# Side chain substitutions in a minibinder for an ArsR family regulator

An arginine projects from one of the target's helices, placing a positive charge beside a surface rich in leucine and alanine. The target is an ArsR family transcriptional regulator from Actinomycetes, and the binder is a 71-residue minibinder with three helices. Nothing here is measured: all structures and outcomes are computed predictions.

Target sequence: MARTLKALADPTRLRLLSHIAAQGCESVCACDLLDVVDISQPTISHHLKKLVDAGLLTRDQRGKWAHYSVVHETFVDLRRFLDLA

Starting binder: NHLSESFLERVGEYVMIFLKEMLKGGEEEDYKRAAKALDEIADILENAPEDETEEEVLKKILSVFQDALNQ

This is the structural model for those sequences.
Amino acid sequence: MARTLKALADPTRLRLLSHIAAQGCESVCACDLLDVVDISQPTISHHLKKLVDAGLLTRDQRGKWAHYSVVHETFVDLRRFLDLA
Amino acid sequence: NHLSESFLERVGEYVMIFLKEMLKGGEEEDYKRAAKALDEIADILENAPEDETEEEVLKKILSVFQDALNQ
């Protein structure tokens, strides 16, 4: 949705996504993200929900803290779809 | 911040498209390129001078995406 996509142009949200993406296939505990950005936990949770709803993250609740990873799918189609060779 | 909501919406659309294209393969190198590009775009948005036009900002952002997607 357009409002959700606007939210991706937020520097804080981009840095959260960057940090999570930098971990590759490993998940990141939401607790670790409190040290990455200087914002409240409810605000971080809001940002992460937007990213999950956009299909960019998966969420796995592990007791008190949710863990997030970038959507991992084996790439089959990027080069075929784009035909960039 | 001097950047309009409609401009930020457009940037968000590009970020979404970029990430879905970059990360389809699941390769660790694609993740690292995506993370670097996201930081660069965050820098562009955060550090844009007040006299930098939305067109100039968009041009920088699209250049980041183009470089990351094309190597």

That arginine, R15, initially forms salt bridges with D39, D43 and E46 in the binder's second helix, while the first helix lies along target L5, K6, L8 and A9. Each variant is made from and compared with the reference, meaning the best design so far.

## D51S

What happens when a binder loop loses the charge of D51? The substitution is predicted to be tolerated, and the starting design remains the reference. Neither aspartate nor serine keeps any contact with the target, which probably explains the indifference.

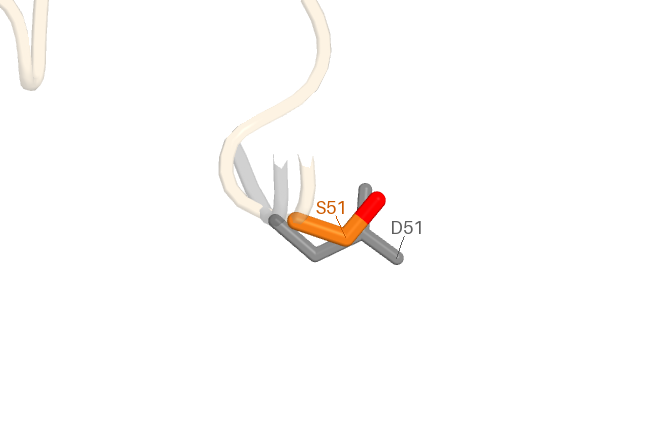
D51S, with the old side chain in gray and the new in orange; target residues, blue in close-ups, are too distant to appear here. Only one of the repeated predictions is pictured each time, with dashes for its possible hydrogen bonds; some don't hold up in repeat predictions, and the text doesn't count them.

## K20A and I41A

How does the binder fare with alanine replacing both K20 in helix 1 and I41 in helix 2? Predicted affinity is far higher, and this variant becomes the reference.

K20 only grazes target A54 and L56, whereas A20 sits against target L78 and R79. A41 gives up most of the isoleucine's contact with target L14. Elsewhere, binder M16 gains target M1 and T4, and binder E21 pairs with target R79, while binder E5 and E9 lose their hold on target K6. Removing the long lysine may let helix 1 settle against a different patch, but neither substitution is tested alone.

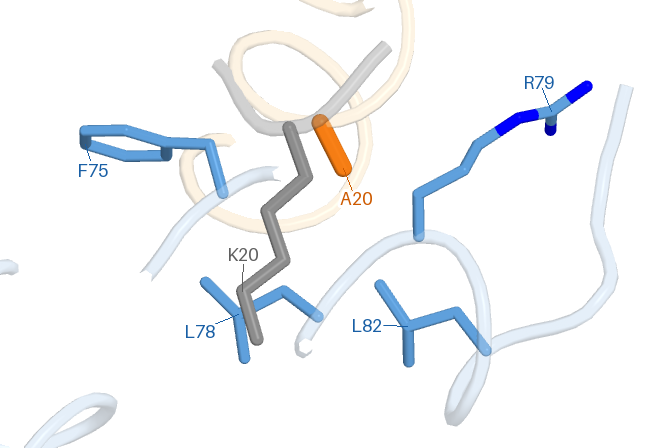
K20A, with the old binder overlaid on the new pose beside target F75, L78, R79 and L82.

## D39S

Can serine stand in for D39 in binder helix 2? The change is predicted to be very damaging and is not kept. Aspartate forms a salt bridge with target R15, whereas serine merely brushes target S18. Some contacts along helix 1 also rearrange, but the lost charge pair is the likeliest cause.

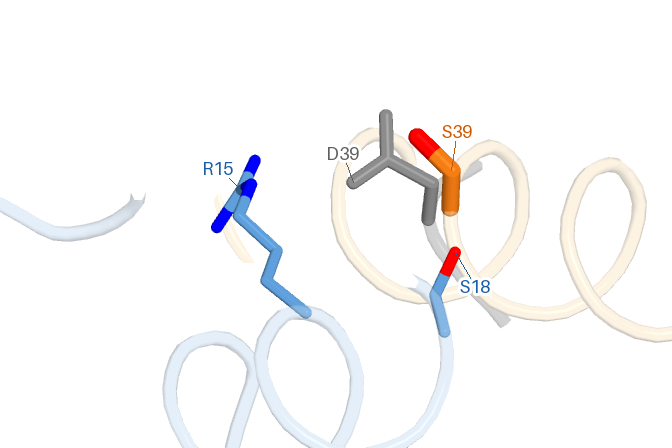
D39S beside target R15 and S18.

## E9D

What follows from shortening E9 in binder helix 1 by one methylene group? This is predicted to strengthen binding, so E9D joins K20A and I41A in the reference.

The glutamate hardly reaches target K6 and A9. Aspartate rests against target L5 and K6 and forms a salt bridge with the lysine. Binder E5 also regains its bridge to K6, and binder L19 meets target L8. The shorter side chain seems to hold the same charge in a more useful place.

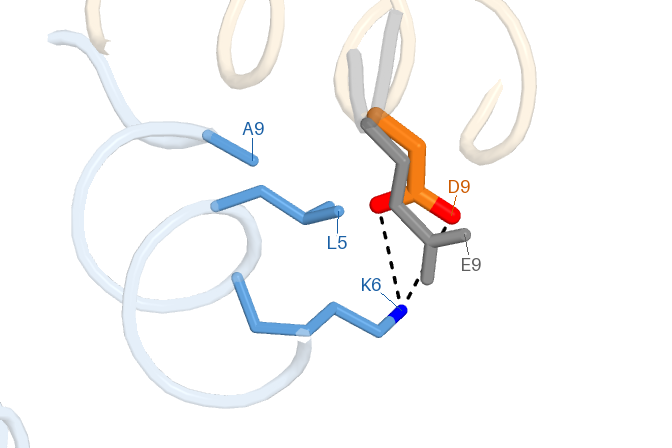
E9D with target L5, K6 and A9.

## A35L

How does leucine compare with A35 in binder helix 2? It is far inferior by the score, and alanine stays. A35 nestles against target S18, A21 and A22, with a backbone hydrogen bond to S18. The leucine variant cannot be placed reliably on the target, so its contacts are unknown. Plausibly, the helices approach too closely here to admit a large side chain.

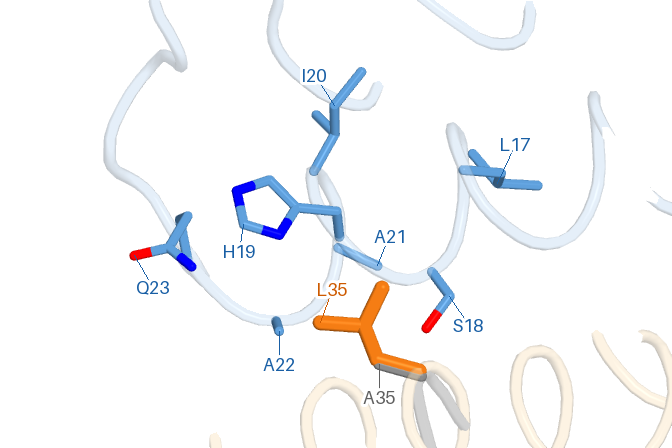
A35L overlaid on the reference pose, near target S18, A21, A22 and their neighbours.

## D39H

What does histidine do at binder position 39? Predicted affinity is much lower, so D39 is retained. The salt bridge with target R15 gives way to glancing contact with R15 and S18, and binder D9 also loses its bridge to target K6. Small serine and bulky, mostly neutral histidine both fare poorly, suggesting that the negative charge is what counts.

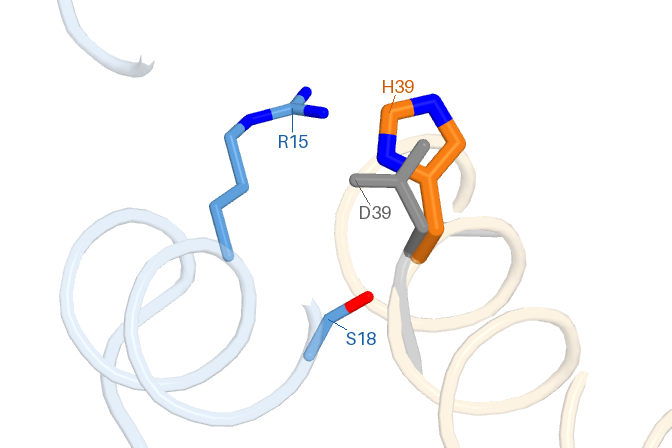
D39H next to target R15 and S18.

## K59Q

Does it matter if K59 in binder helix 3 becomes glutamine? Predicted affinity is about the same, and the reference stands. Neither side chain engages the target in a lasting way, so this charge appears to contribute little to the interface.

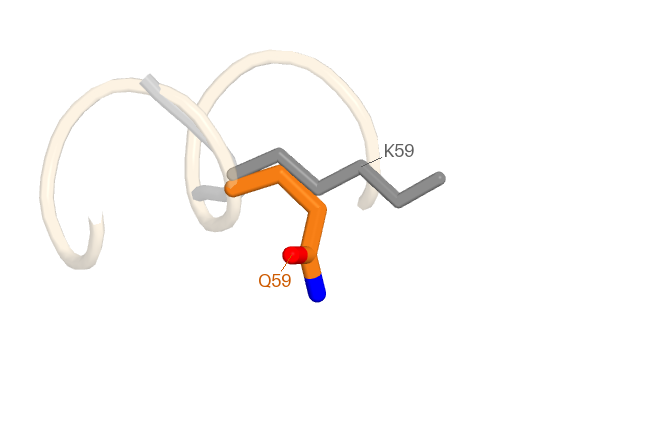
K59Q, with no target residue near enough to draw.

## S6K and D9G

What is the effect of putting lysine at position 6 and glycine at position 9 of binder helix 1? Together they are predicted to weaken binding greatly, and neither is kept.

Binder position 6 stays clear of the target with either residue. G9 loses the salt bridge to target K6 and only skims that lysine and target L5. Glycine also tends to destabilize helices. D9G is therefore the likelier cause, although S6K cannot be excluded.

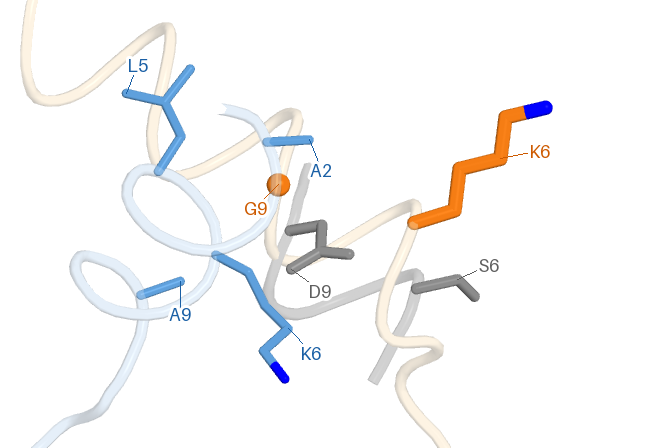
D9G and S6K with target A2, L5, K6 and A9.

## E21Q and L38Q

How does the binder respond to glutamine at both E21 in helix 1 and L38 in helix 2? The variant is far inferior by the score and is set aside.

L38 lies against target L17 and S18, but Q38 meets target L8 and A9 because the binder adopts a different pose. Q21 loses the glutamate's faint contact with target R79. A polar amide may suit the leucine's hydrophobic seat poorly, though the pair does not isolate that effect.

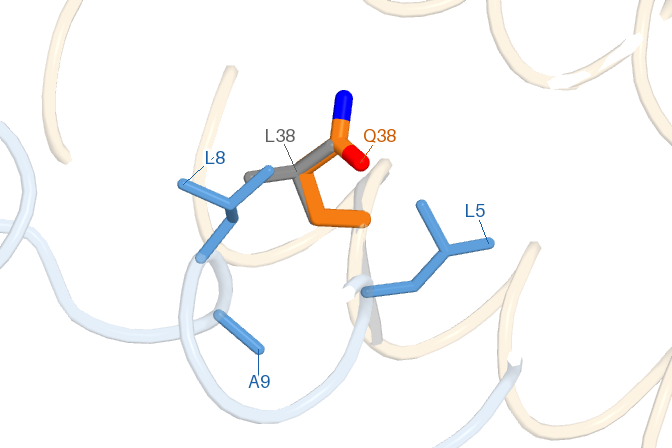
L38Q, with the old binder overlaid on the new pose near target L5, L8 and A9.

## E28S

What if E28 in binder helix 2 is trimmed to serine? The two designs are about level by the score, so the reference is unchanged. Glutamate leans on G24 in a target loop, and serine loses that contact, which is apparently dispensable.

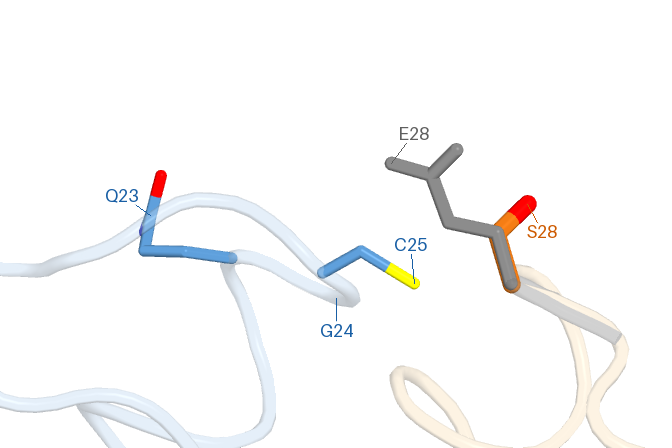
E28S near target Q23, G24 and C25.

## E21G and L38V

Suppose binder E21 becomes glycine and L38 becomes valine: what results? Predicted affinity is far lower, and both substitutions are dropped.

V38 still touches target S18 but trades target L17 for L14. G21 has no lasting target contact, and binder L19 parts from target L8. Valine may be too short to replace leucine, and both new residues favor helices less than the old ones. Either substitution could contribute.

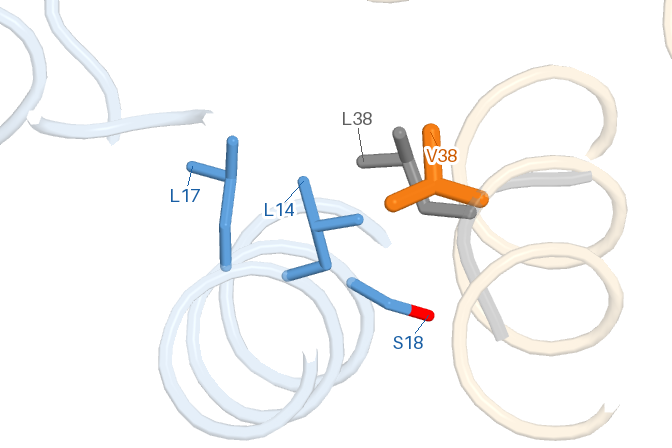
L38V with target L14, L17 and S18.

## A20S

What does adding a hydroxyl group to binder A20 do? It is predicted to be highly damaging, and the reference keeps alanine. The contacts with target L78 and R79 disappear, as does that between binder L19 and target L8. A methyl group probably suits this patch better than a hydroxyl, which is costly to remove from water without a hydrogen bond partner.

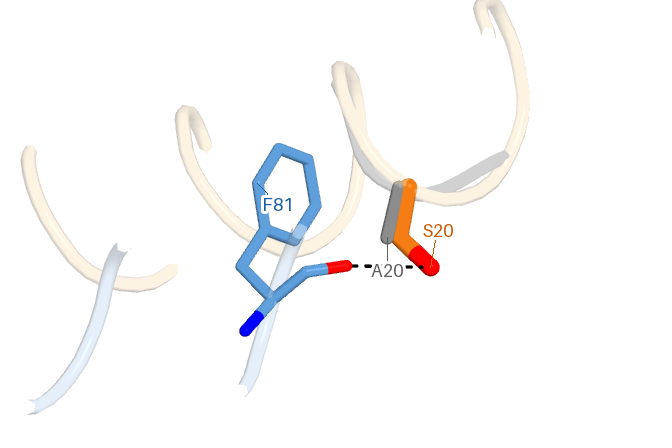
A20S, with the old binder overlaid on the new pose and target F81 drawn.

## L19F

How does an aromatic ring serve in place of L19 in binder helix 1? Phenylalanine is predicted to weaken binding sharply and is not adopted.

Leucine touches target L8 and F75, while the ring keeps F75 and exchanges L8 for target L17 and A21. Other contacts appear too, but binder A20, L23 and Y31 lose target L78, F75 and V70, respectively. The extra bulk seems to disturb the fit of its neighbours.

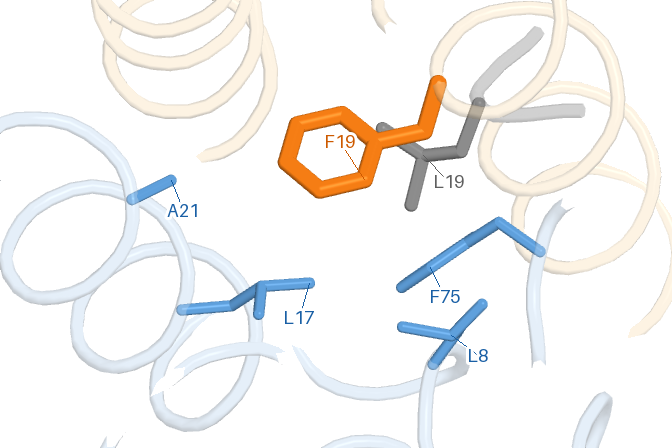
L19F among target L8, L17, A21 and F75.

## D43S

Can serine replace D43 in binder helix 2? The substitution is predicted to be tolerated, with no clear gain, so D43 stays. Its salt bridge to target R15 becomes a hydrogen bond. With binder D39 and E46 still supplying negative charge, a neutral polar partner may suffice here, unlike at position 39.

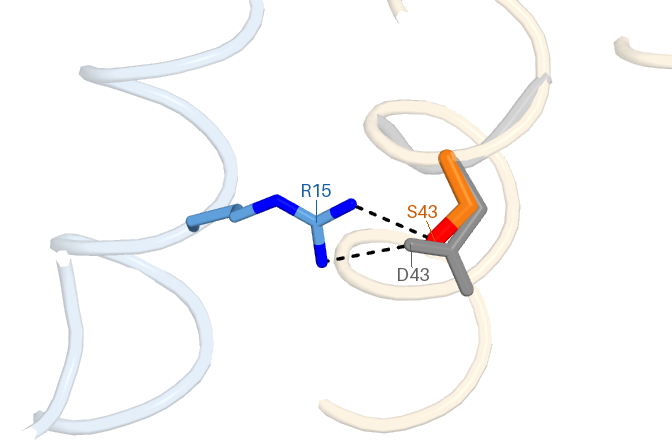
D43S beside target R15.

## A35G and A42I

What happens in binder helix 2 when A35 shrinks to glycine and A42 grows to isoleucine? The pair is far inferior by the score, and both alanines remain.

In the reference, A35 fits against target S18, A21 and A22, and A42 against target P11 and R15. The variant's placement is too uncertain for its contacts to explain the result. Glycine may loosen the helix, isoleucine may crowd the target, or both.

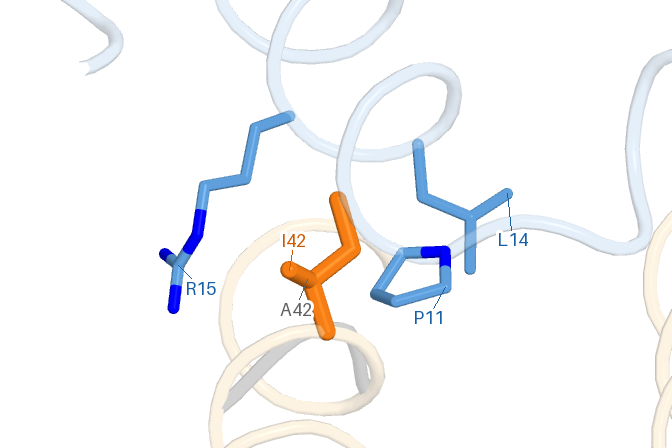
A42I overlaid on the reference pose, with target P11, L14 and R15.

## A20M

How does a long nonpolar methionine fare at binder position 20? Predicted affinity is much lower, leaving the reference as it is. M20 reaches target F75 instead of L78 and R79, and contacts shift along both interface helices. Taken with the serine variant, this suggests that the position needs a side chain both small and nonpolar.

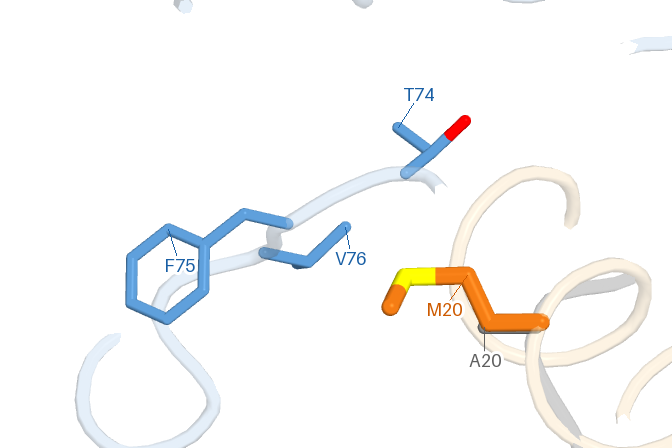
A20M, with the old binder overlaid on the new pose near target T74, F75 and V76.

## L8I and G12Q

What comes of changing L8 to isoleucine and G12 to glutamine in binder helix 1? The combination is predicted to be severely damaging and is not carried forward.

I8 retains little of the leucine's contact with target A9. G12 lies just within reach of target L5, L8 and A9, whereas Q12 presses on target L8. The pose shifts, separating binder D9 from target K6 and binder V15 from target L14. Glutamine may wedge the helix out of place, but its effect cannot be separated from that of L8I.

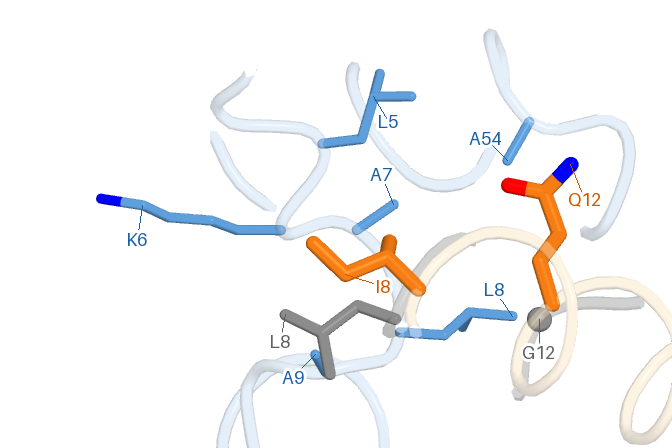
G12Q and L8I, with the old binder overlaid on the new pose near target L5, K6, L8 and A9.

## Y31W

How does tryptophan compare with Y31 in binder helix 2? It is predicted to weaken binding, so tyrosine stays. Y31 rests on target V70 and hydrogen bonds to target H72. Tryptophan spreads across target A21, V70, H72 and F75 but lacks that bond, and the broader contact apparently does not compensate.

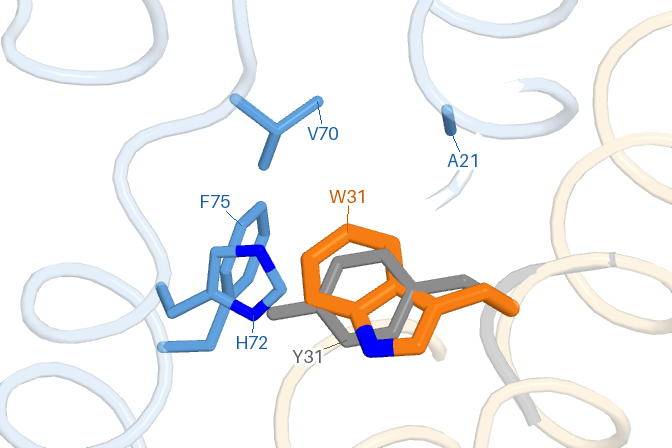
Y31W with target A21, V70, H72 and F75.

## E21S

What does serine do in place of binder E21? Predicted affinity is essentially unchanged, and the reference holds. A marginal contact with target R79 becomes a hydrogen bond. Since glutamate seems dispensable, suspicion in the earlier paired variants falls on position 38, although glutamine and glycine at 21 need not behave like serine.

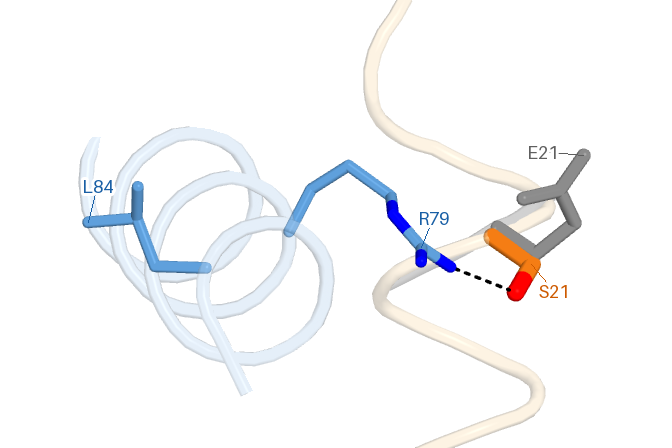
E21S near target R79 and L84.

## The design with E9D, K20A and I41A

The best design overall carries these three substitutions, and its predicted affinity is far higher than that of the start. Its interface is modelled with confidence.

Final binder: NHLSESFLDRVGEYVMIFLAEMLKGGEEEDYKRAAKALDEAADILENAPEDETEEEVLKKILSVFQDALNQ

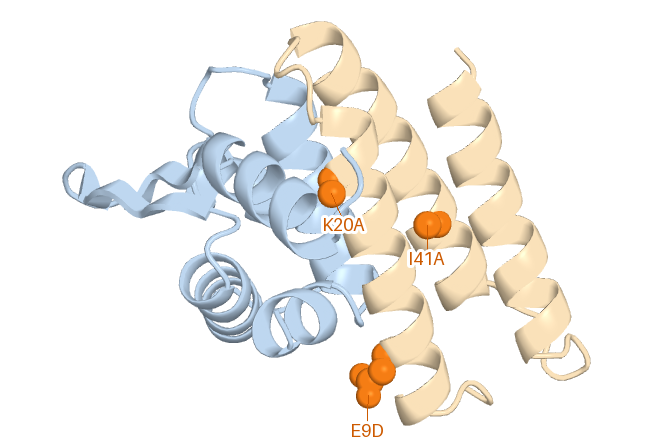
The final complex, with the target in pale blue, the binder in pale orange and the side chains from E9D, K20A and I41A as orange spheres.

## What this target wants from a binder

Along binder helix 1, the predictions favor aspartate at position 9, joining E5 opposite target K6. A nonpolar face follows, in which binder V15, M16, L19 and L23 cover target L8, L14, F75 and L78. Leucine is preferred to phenylalanine at 19, and alanine to serine or methionine at 20, against target L78 and R79.

Along helix 2, they favor tyrosine at 31 for its hydrogen bond to target H72, alanine at the close approach at 35, and aspartate at 39 to pair with target R15. Paired substitutions give less certain support for keeping binder L8, G12, L38 and A42. Binder positions 21, 28, 43, 51 and 59 each accept a neutral polar replacement.

The predictions argue against removing the charge at 39 and probably at 9, putting polar groups in nonpolar contacts, or adding bulk where the helices meet closely, even when the larger side chain touches more of the target.